The starting design was a 68-residue minibinder modelled against a putative pyridoxamine 5'-phosphate oxidase domain-containing protein from Methanomicrobia.

Target: MNILKIPPMPREEYDQLIKEQFIARIAFKGDGNTYIAPFMYVFDGRHMYFLSTRYGKKVEYFKKSPAVSVEVEEYAPDMSRYRFVTLTGRLEEVKKADEARAARRRFLDMLSNRKISRNALAALGHHPDEPFDSILSDSGTAVWKLVDVEEIVGLKNIS

Starting binder: MEIEAKSLKEAEEFIESLKSQGYKIFQEETRLKLNSKGEVIYITLDFRVKKGKGKPEIITIKVENLNN

Predicted structure:
């Protein structure tokens, strides 16, 4: 079975929004009691990848059901300009080692290029004192990706 | 009101014609539905519009993706 990727959106600004941002919110279906958690993500033009600890409420909910909605947003402080996008699909753990390592390298590059604070390492399940390249190791974290996207909803101002 | 369009271009042309009639368009919601192959099978656009001091209206344009 081919794993579905995020298609290019007919409204290019939403595709650009996903490429430009790095924080998403994931709503988990779980067993019918929903849970929303923030994630950092990377986007390779085809898939959104997330880095998760192997413990915690998000993992419990993922184990109950992989069904999720993922939201990405950008807006001016006065809301004169805003874009929101939500993608509904399924989370899947990346099993292929080369794919997972490529995603982890994108995370490392993103943290470096955006000059992200070491505080983000704690949010990714690492200690802030670890070297950033500890992200390349799979000993404490898993890589998830969004697949089987069935619906995308975008909201934006026009004038 | 709801209308059907053959393409996003046709939908955008309709919206541009509303602008030429004096409508202001201030918000768009886009909904994409995808099949199991990841192909877009239809698109719904909800535009919020207003003409002068008239009441705001919602115009819904349904666009079927011809990739199916």
């Amino acid at each position: 079975m081919n794993i579905l990727k995020i298609p290019p959106m007919p409204r290019e600004e939403y595709d650009q929004l996903i490429k430009e941002q790095f924080i998403a919110r994931i709503a988990f279906k779980g067993d019918g009691n929903t849970y929303i958690a923030p994630f950092m993500y990377v986007f390779d033009g085809r898939h959104m990848y997330f880095l998760s600890t192997r413990y915690g409420k998000k993992v419990e909910y993922f184990k109950k059901s992989p069904a999720v909605s993922v939201e990405v947003e950008e807006y001016a402080p006065d809301m004169s300009r805003y874009r929101f996008v939500t993608l509904t699909g399924r989370l899947e753990e990346v099993k292929k080692a080369d794919e997972a390592r490529a995603a982890r390298r994108r995370f490392l590059d993103m943290l470096s290029n955006r000059k992200i604070s070491r505080n983000a390492l704690a949010a990714l399940g690492h200690h802030p004192d670890e070297p950033f390249d500890s992200i390349l190791s799979d000993s404490g974290t898993a890589v998830w990706k969004l697949v089987d996207v069935e619906e995308i909803v975008g909201l934006k101002n026009i004038s | 009101m709801e209308i059907e369009a053959k393409s996003l271009k046709e939908a955008e042309e309709f919206i541009e014609s509303l602008k030429s009639q004096g409508y202001k368009i201030f918000q768009e919601e886009t909904r994409l539905k995808l099949n199991s192959k990841g192909e877009v099978i239809y698109i719904t656009l909800d535009f919020r519009v207003k003409k002068g001091k008239g009441k705001p209206e919602i115009i819904t344009i349904k666009v079927e993706n011809l990739n199916n």

The binder's second strand paired with the target's C-terminal strand and flanking residues, making backbone hydrogen bonds from E150 to I158. Binder L32 and L34 lay against the target's N-terminal loop, while L8 in the first helix and I43 in the third strand touched target P10. Binder E12 and E28 formed salt bridges with target R11. All structures and changes in binding were computed, and none was checked by experiment.

## Candidate 1

The first mutation was L to H at position 32, where the leucine packed against target M9, P10 and I152. Carrying it, the binder was predicted to attach less firmly. Histidine kept the backbone bond to target I152 but packed on Y14 instead, probably because a polar ring suited the greasy patch poorly. The starting design remained the running best.

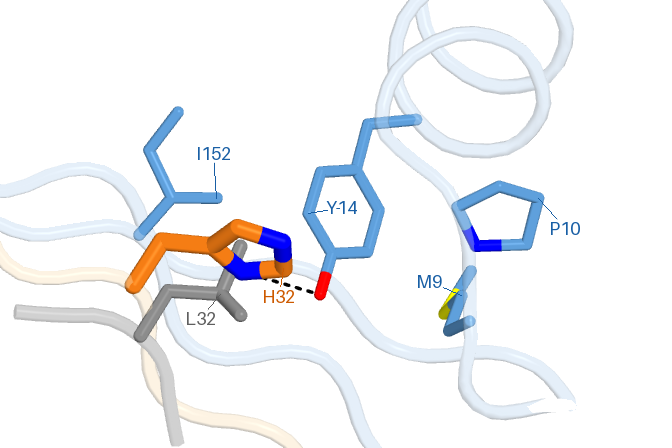
L to H at position 32 near target M9, P10, Y14 and I152, with the old side chain gray, the new one orange and the target's residues blue. These views use one predicted model apiece and draw its polar contacts as dashes; the text goes by what most predictions agree on, which may be fewer bonds.

## Candidate 2

Next came F to L at position 26, which bonded to target I158 through its backbone, and L to M at position 32, on the same hydrophobic patch as before. With both in place, the binder was expected to bind more tightly, and this became the running best. L26 kept the backbone bond, while M32 touched target P7, M9 and I152. A flexible, nonpolar chain may fit this patch well, though neither mutation was tested alone.

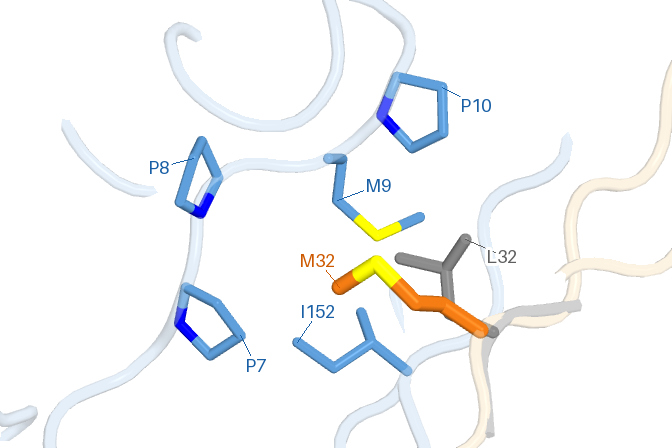
L to M at position 32, with target P7, P8, M9, P10 and I152.

## Candidate 3

This candidate combined L to S at position 26, the backbone partner of target I158, with L to W at position 34, which packed on target P7, V149 and E150. Relative to the running best, predicted binding was severely impaired, and the pair was dropped. No reliable binding arrangement emerged. Tryptophan may have been too bulky, or serine may have destabilized the strand.

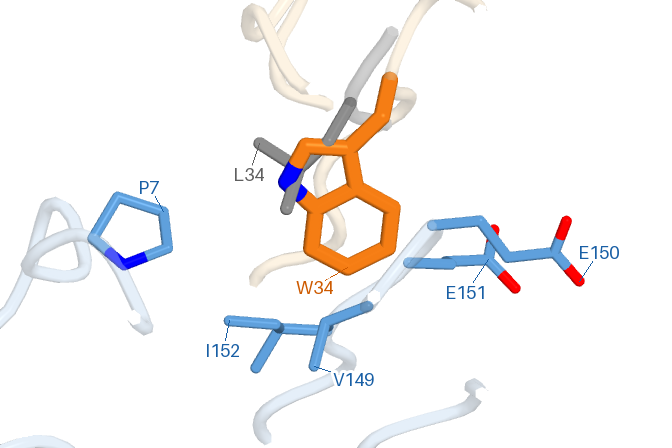
L to W at position 34, laid onto the earlier design's pose, with target P7 and V149 to I152.

## Candidate 4

Here the mutation was E to D at position 29, whose glutamate lay across target V153 and L155. This binder was expected to bind far less avidly than the running best and was discarded. The model could not place it with confidence. Aspartate is shorter and a poor strand former, so it plausibly weakened the pairing while bringing its charge closer to a nonpolar surface.

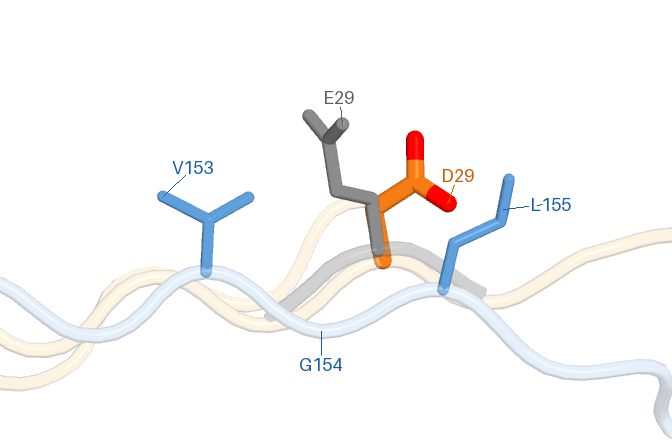
E to D at position 29, with target V153, G154 and L155.

## Candidate 5

Q to A at position 27 was paired with L to K at position 34. The glutamine hydrogen-bonded to target Y82 and packed on L155; the leucine sat against target P7, V149 and E150. When these were introduced, predicted binding weakened sharply, and neither was kept. The docking was uncertain, and either losing the polar contact or putting a charge in place of leucine could have been responsible.

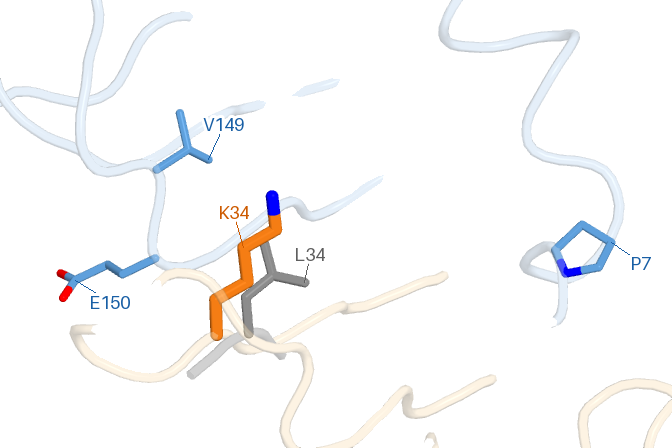
L to K at position 34, with target P7, V149 and E150.

## Candidate 6

The mutations were K to S at position 24, which touched target S159, and M to W at position 32, which touched target P7, M9 and I152. So altered, the binder was predicted to attach less firmly, and the running best stood. S24 made no lasting contact. W32 spread over target M9, P10, Y14, I152 and V153, but binder T30 lost M9 and P10, suggesting that the ring gained surface at its neighbour's expense.

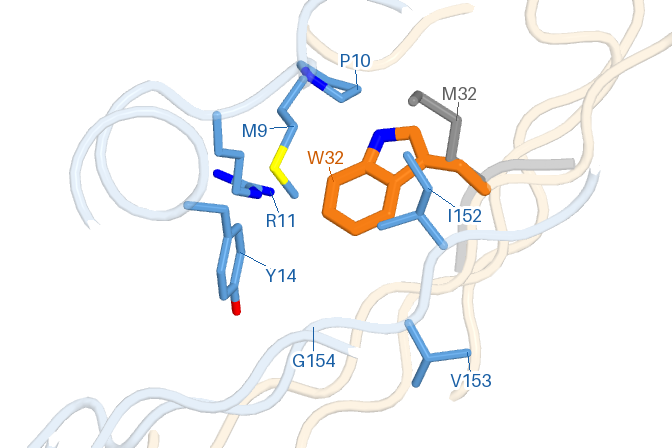
M to W at position 32, with target M9 to R11, Y14 and I152 to G154.

## Candidate 7

E to W at position 28 came with K to Y at position 33. The glutamate formed a salt bridge with target R11, hydrogen-bonded to Y14 and packed on I158, while the lysine rested on target E151. With these substitutions, the binder was expected to bind much more loosely, so they were set aside. No trustworthy pose was found. Both removed a charge that complemented the nearby target surface, a likely cost.

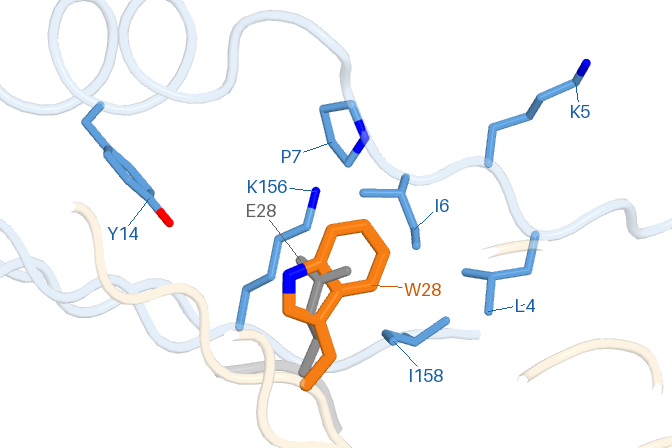
E to W at position 28, with target L4 to P7, Y14, K156 and I158.

## Candidate 8

This candidate had E to R at position 28, the partner of target R11, and L to Y at position 34, beside target P7 and V149. Its computed binding fell far below that of the running best, which was retained. The binder docked differently: R28 made a backbone hydrogen bond to target N157, and Y34 paired with I152 instead of E150. Charge repulsion from target R11, tyrosine's bulk, or both may have pushed the strand out of register.

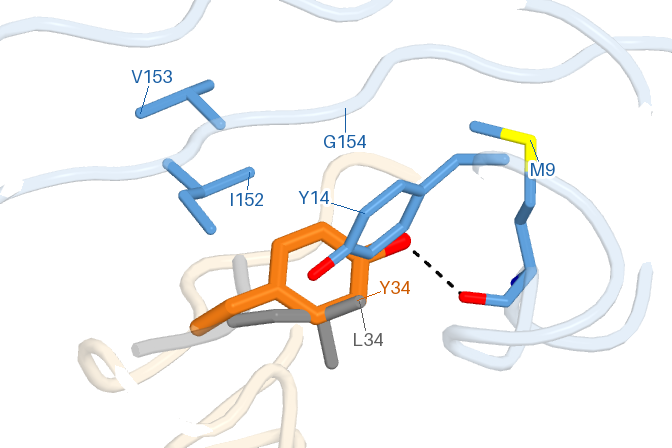
L to Y at position 34, with the old binder laid onto the variant's pose, near target M9, Y14 and I152 to G154.

## Candidate 9

E to K at position 29 accompanied R to G at position 31. Both original residues packed on target V153, and the glutamate also reached L155. This binder was expected to bind about as avidly as the running best and did not replace it. K29 still lay on target V153, while G31 only grazed I152 and V153. Since lysine was tolerated here and aspartate was not, length or strand preference probably mattered more than charge at position 29.

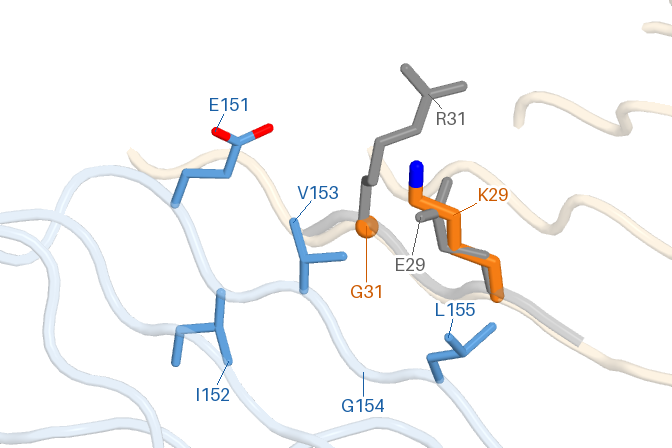
E to K at position 29 and R to G at position 31, with target E151 to L155.

## Candidate 10

K to R at position 24, next to target S159, was combined with E to Y at position 28, the salt-bridge partner of target R11. Introducing them greatly weakened predicted binding, and they were not carried forward. R24 found no stable partner, and Y28 hydrogen-bonded to the backbone of target P7 and M9. The binder shifted, with its L8 leaving target P10 and its E12 leaving R11. The tyrosine's new contacts apparently could not compensate.

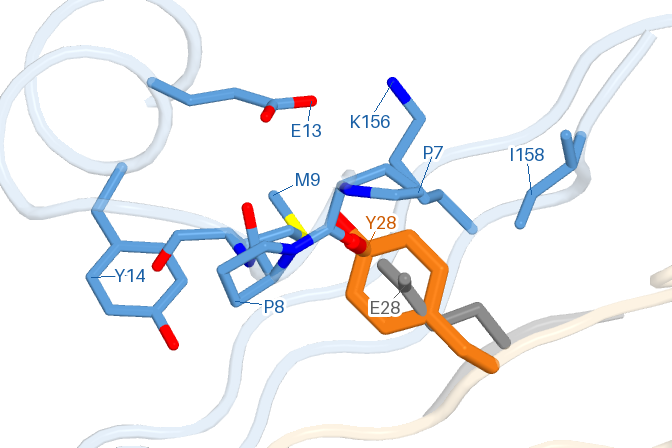
E to Y at position 28, with target P7 to M9, E13, Y14, K156 and I158.

## Candidate 11

The single mutation was Q to E at position 27, where glutamine hydrogen-bonded to target Y82 and packed on L155. Carrying it, the binder was predicted to attach more firmly, and it became the running best. Glutamate preserved both contacts and also packed against target Y82. A carboxylate is a strong acceptor for a tyrosine hydroxyl, which may explain the gain from so little change in shape.

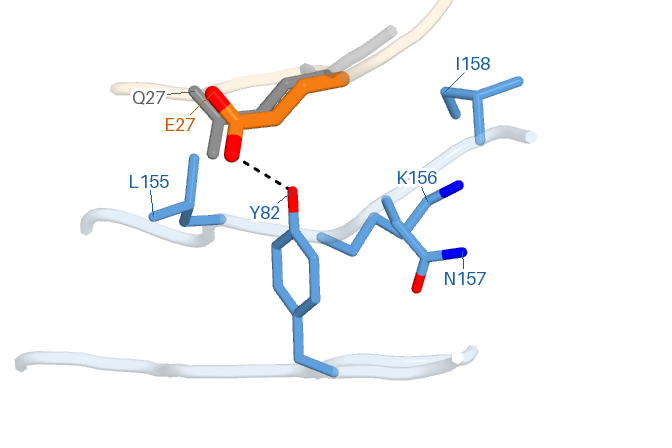
Q to E at position 27, with target Y82 and L155 to I158.

## Candidate 12

Next was M to R at position 32, where methionine nestled among target P7, M9 and I152. With arginine there, the binder was expected to bind far more loosely, so methionine stayed. R32 hydrogen-bonded to the backbone of target M9 but gave up the nonpolar packing. The binder moved, and both its E12 and E28 lost their salt bridges to target R11. The patch seemingly could not accommodate a charge without rearranging the interface.

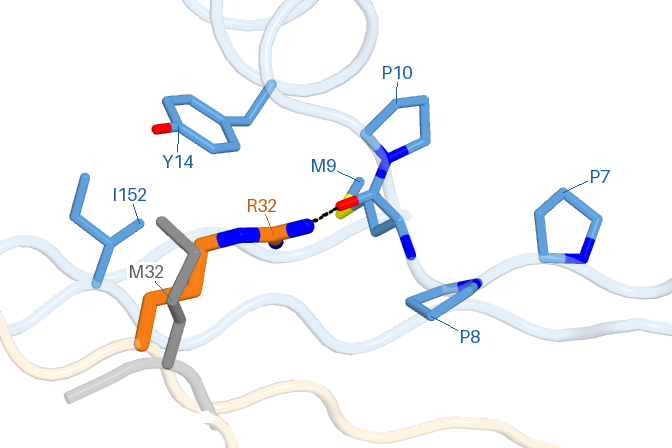
M to R at position 32, with target P7 to P10, Y14 and I152.

## Candidate 13

K to E at position 24, which just brushed target S159, came with M to Y at position 32, on target P7, M9 and I152. Compared with the running best, modelled binding was badly impaired, and both were dropped. E24 hydrogen-bonded to target S159, and Y32 packed on M9, P10 and I152. As with tryptophan, binder T30 lost target M9 and P10, and here binder L34 also lost V149. Crowding by the ring was a plausible cause, though not isolated.

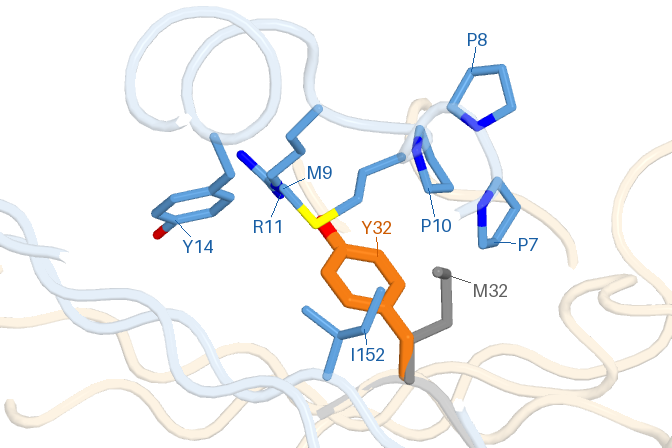
M to Y at position 32, with target P7 to R11, Y14 and I152.

## Candidate 14

This candidate carried L to Y at position 26, backbone-bonded to target I158, and E to I at position 28, which engaged target R11 and I158. It was expected to bind much less avidly than the running best and was passed over. Both positions kept their backbone bonds, but isoleucine could not form the salt bridge. The binder shifted and its first helix lost target P10 and R11, suggesting again that E28 helped to position it.

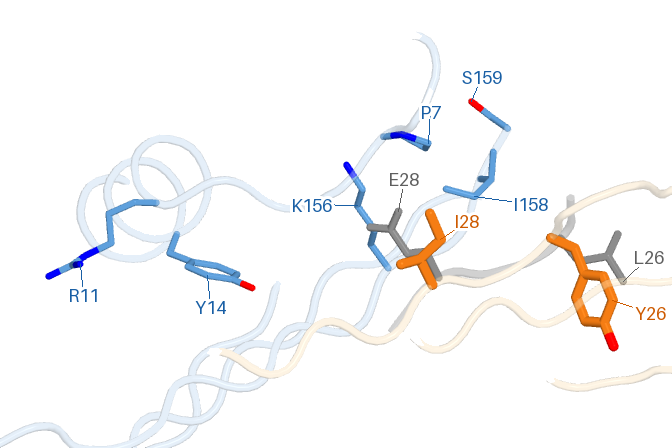
E to I at position 28 and L to Y at position 26, with target P7, R11, Y14, K156, I158 and S159.

## Candidate 15

The mutation was L to R at position 34, where leucine packed on target P7, V149 and E150. When it was introduced, predicted binding dropped steeply, and leucine was retained. Arginine kept those contacts and added a hydrogen bond to the backbone of target V149, while binder M32 lost target M9. These changes hardly explain so large a fall, although partly burying a charge may have contributed.

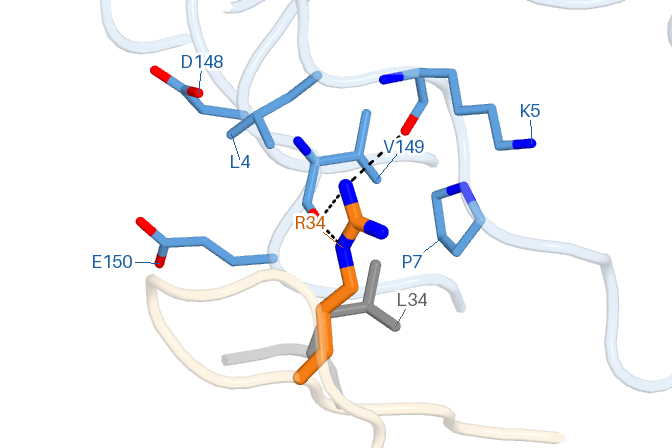
L to R at position 34, with target L4, K5, P7 and D148 to E150.

## Candidate 16

R to K at position 31, which lay on target V153, was joined by F to Y at position 47, a third-strand residue in glancing contact with target R11. Carrying both, the binder was predicted to attach more firmly and became the running best. K31 packed on target E151 as well as V153, and the added hydroxyl of Y47 hydrogen-bonded to target R11. Either could have helped, since they were tested only together.

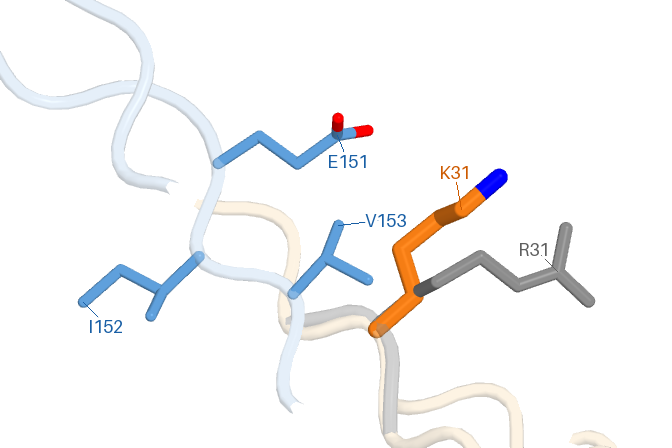
R to K at position 31, with target E151, I152 and V153.

## Candidate 17

Here the mutation was K to R at position 33, whose lysine packed on target E151 and formed a salt bridge with it. With arginine, the binder was expected to bind more loosely, so lysine stayed. Arginine made the same interactions, leaving the difference unexplained by the contacts.

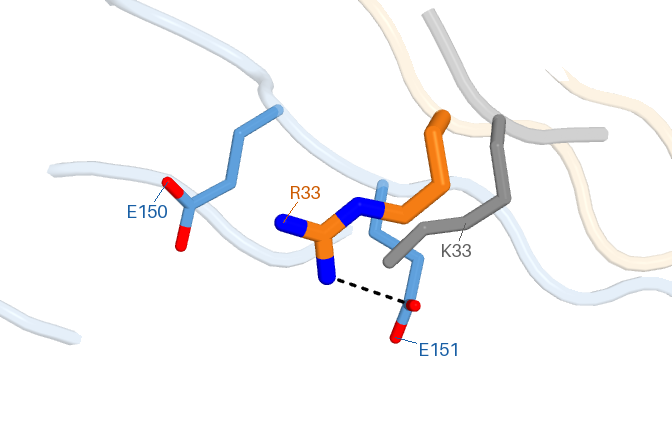
K to R at position 33, with target E150 and E151.

## The final design

Candidate 16 was the best overall, with a confidently modelled interface and predicted binding far better than the start. It carried F to L at position 26, Q to E at 27, R to K at 31, L to M at 32 and F to Y at 47.

Final binder: MEIEAKSLKEAEEFIESLKSQGYKILEEETKMKLNSKGEVIYITLDYRVKKGKGKPEIITIKVENLNN

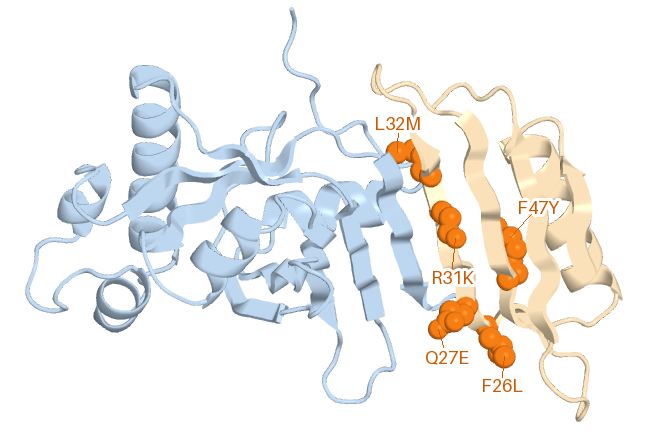
The final complex, with the target pale blue, the binder pale orange and the side chains that differ from the start as orange spheres.

## What this target wants

The predictions favored a binder strand paired in register along target E150 to S159, with flexible or modestly sized nonpolar side chains against the target's N-terminal loop. Methionine or leucine suited binder position 32, and leucine suited 34. Every candidate with a ring or a positive charge at either position fared worse, even when it gained contacts.

Around target R11, the models favored binder E28, supported by E12 and perhaps Y47. Every replacement of E28 came with a large predicted loss, though always alongside another mutation. Glutamate was preferred to glutamine at binder position 27, against target Y82, and lysine to arginine at 33, against target E151. Position 29 accepted a long side chain over target V153 but not aspartate, and position 31 appeared more forgiving. Above all, the predictions argued against new contacts that came at the cost of the strand register or the first helix's hold on target P10 and R11.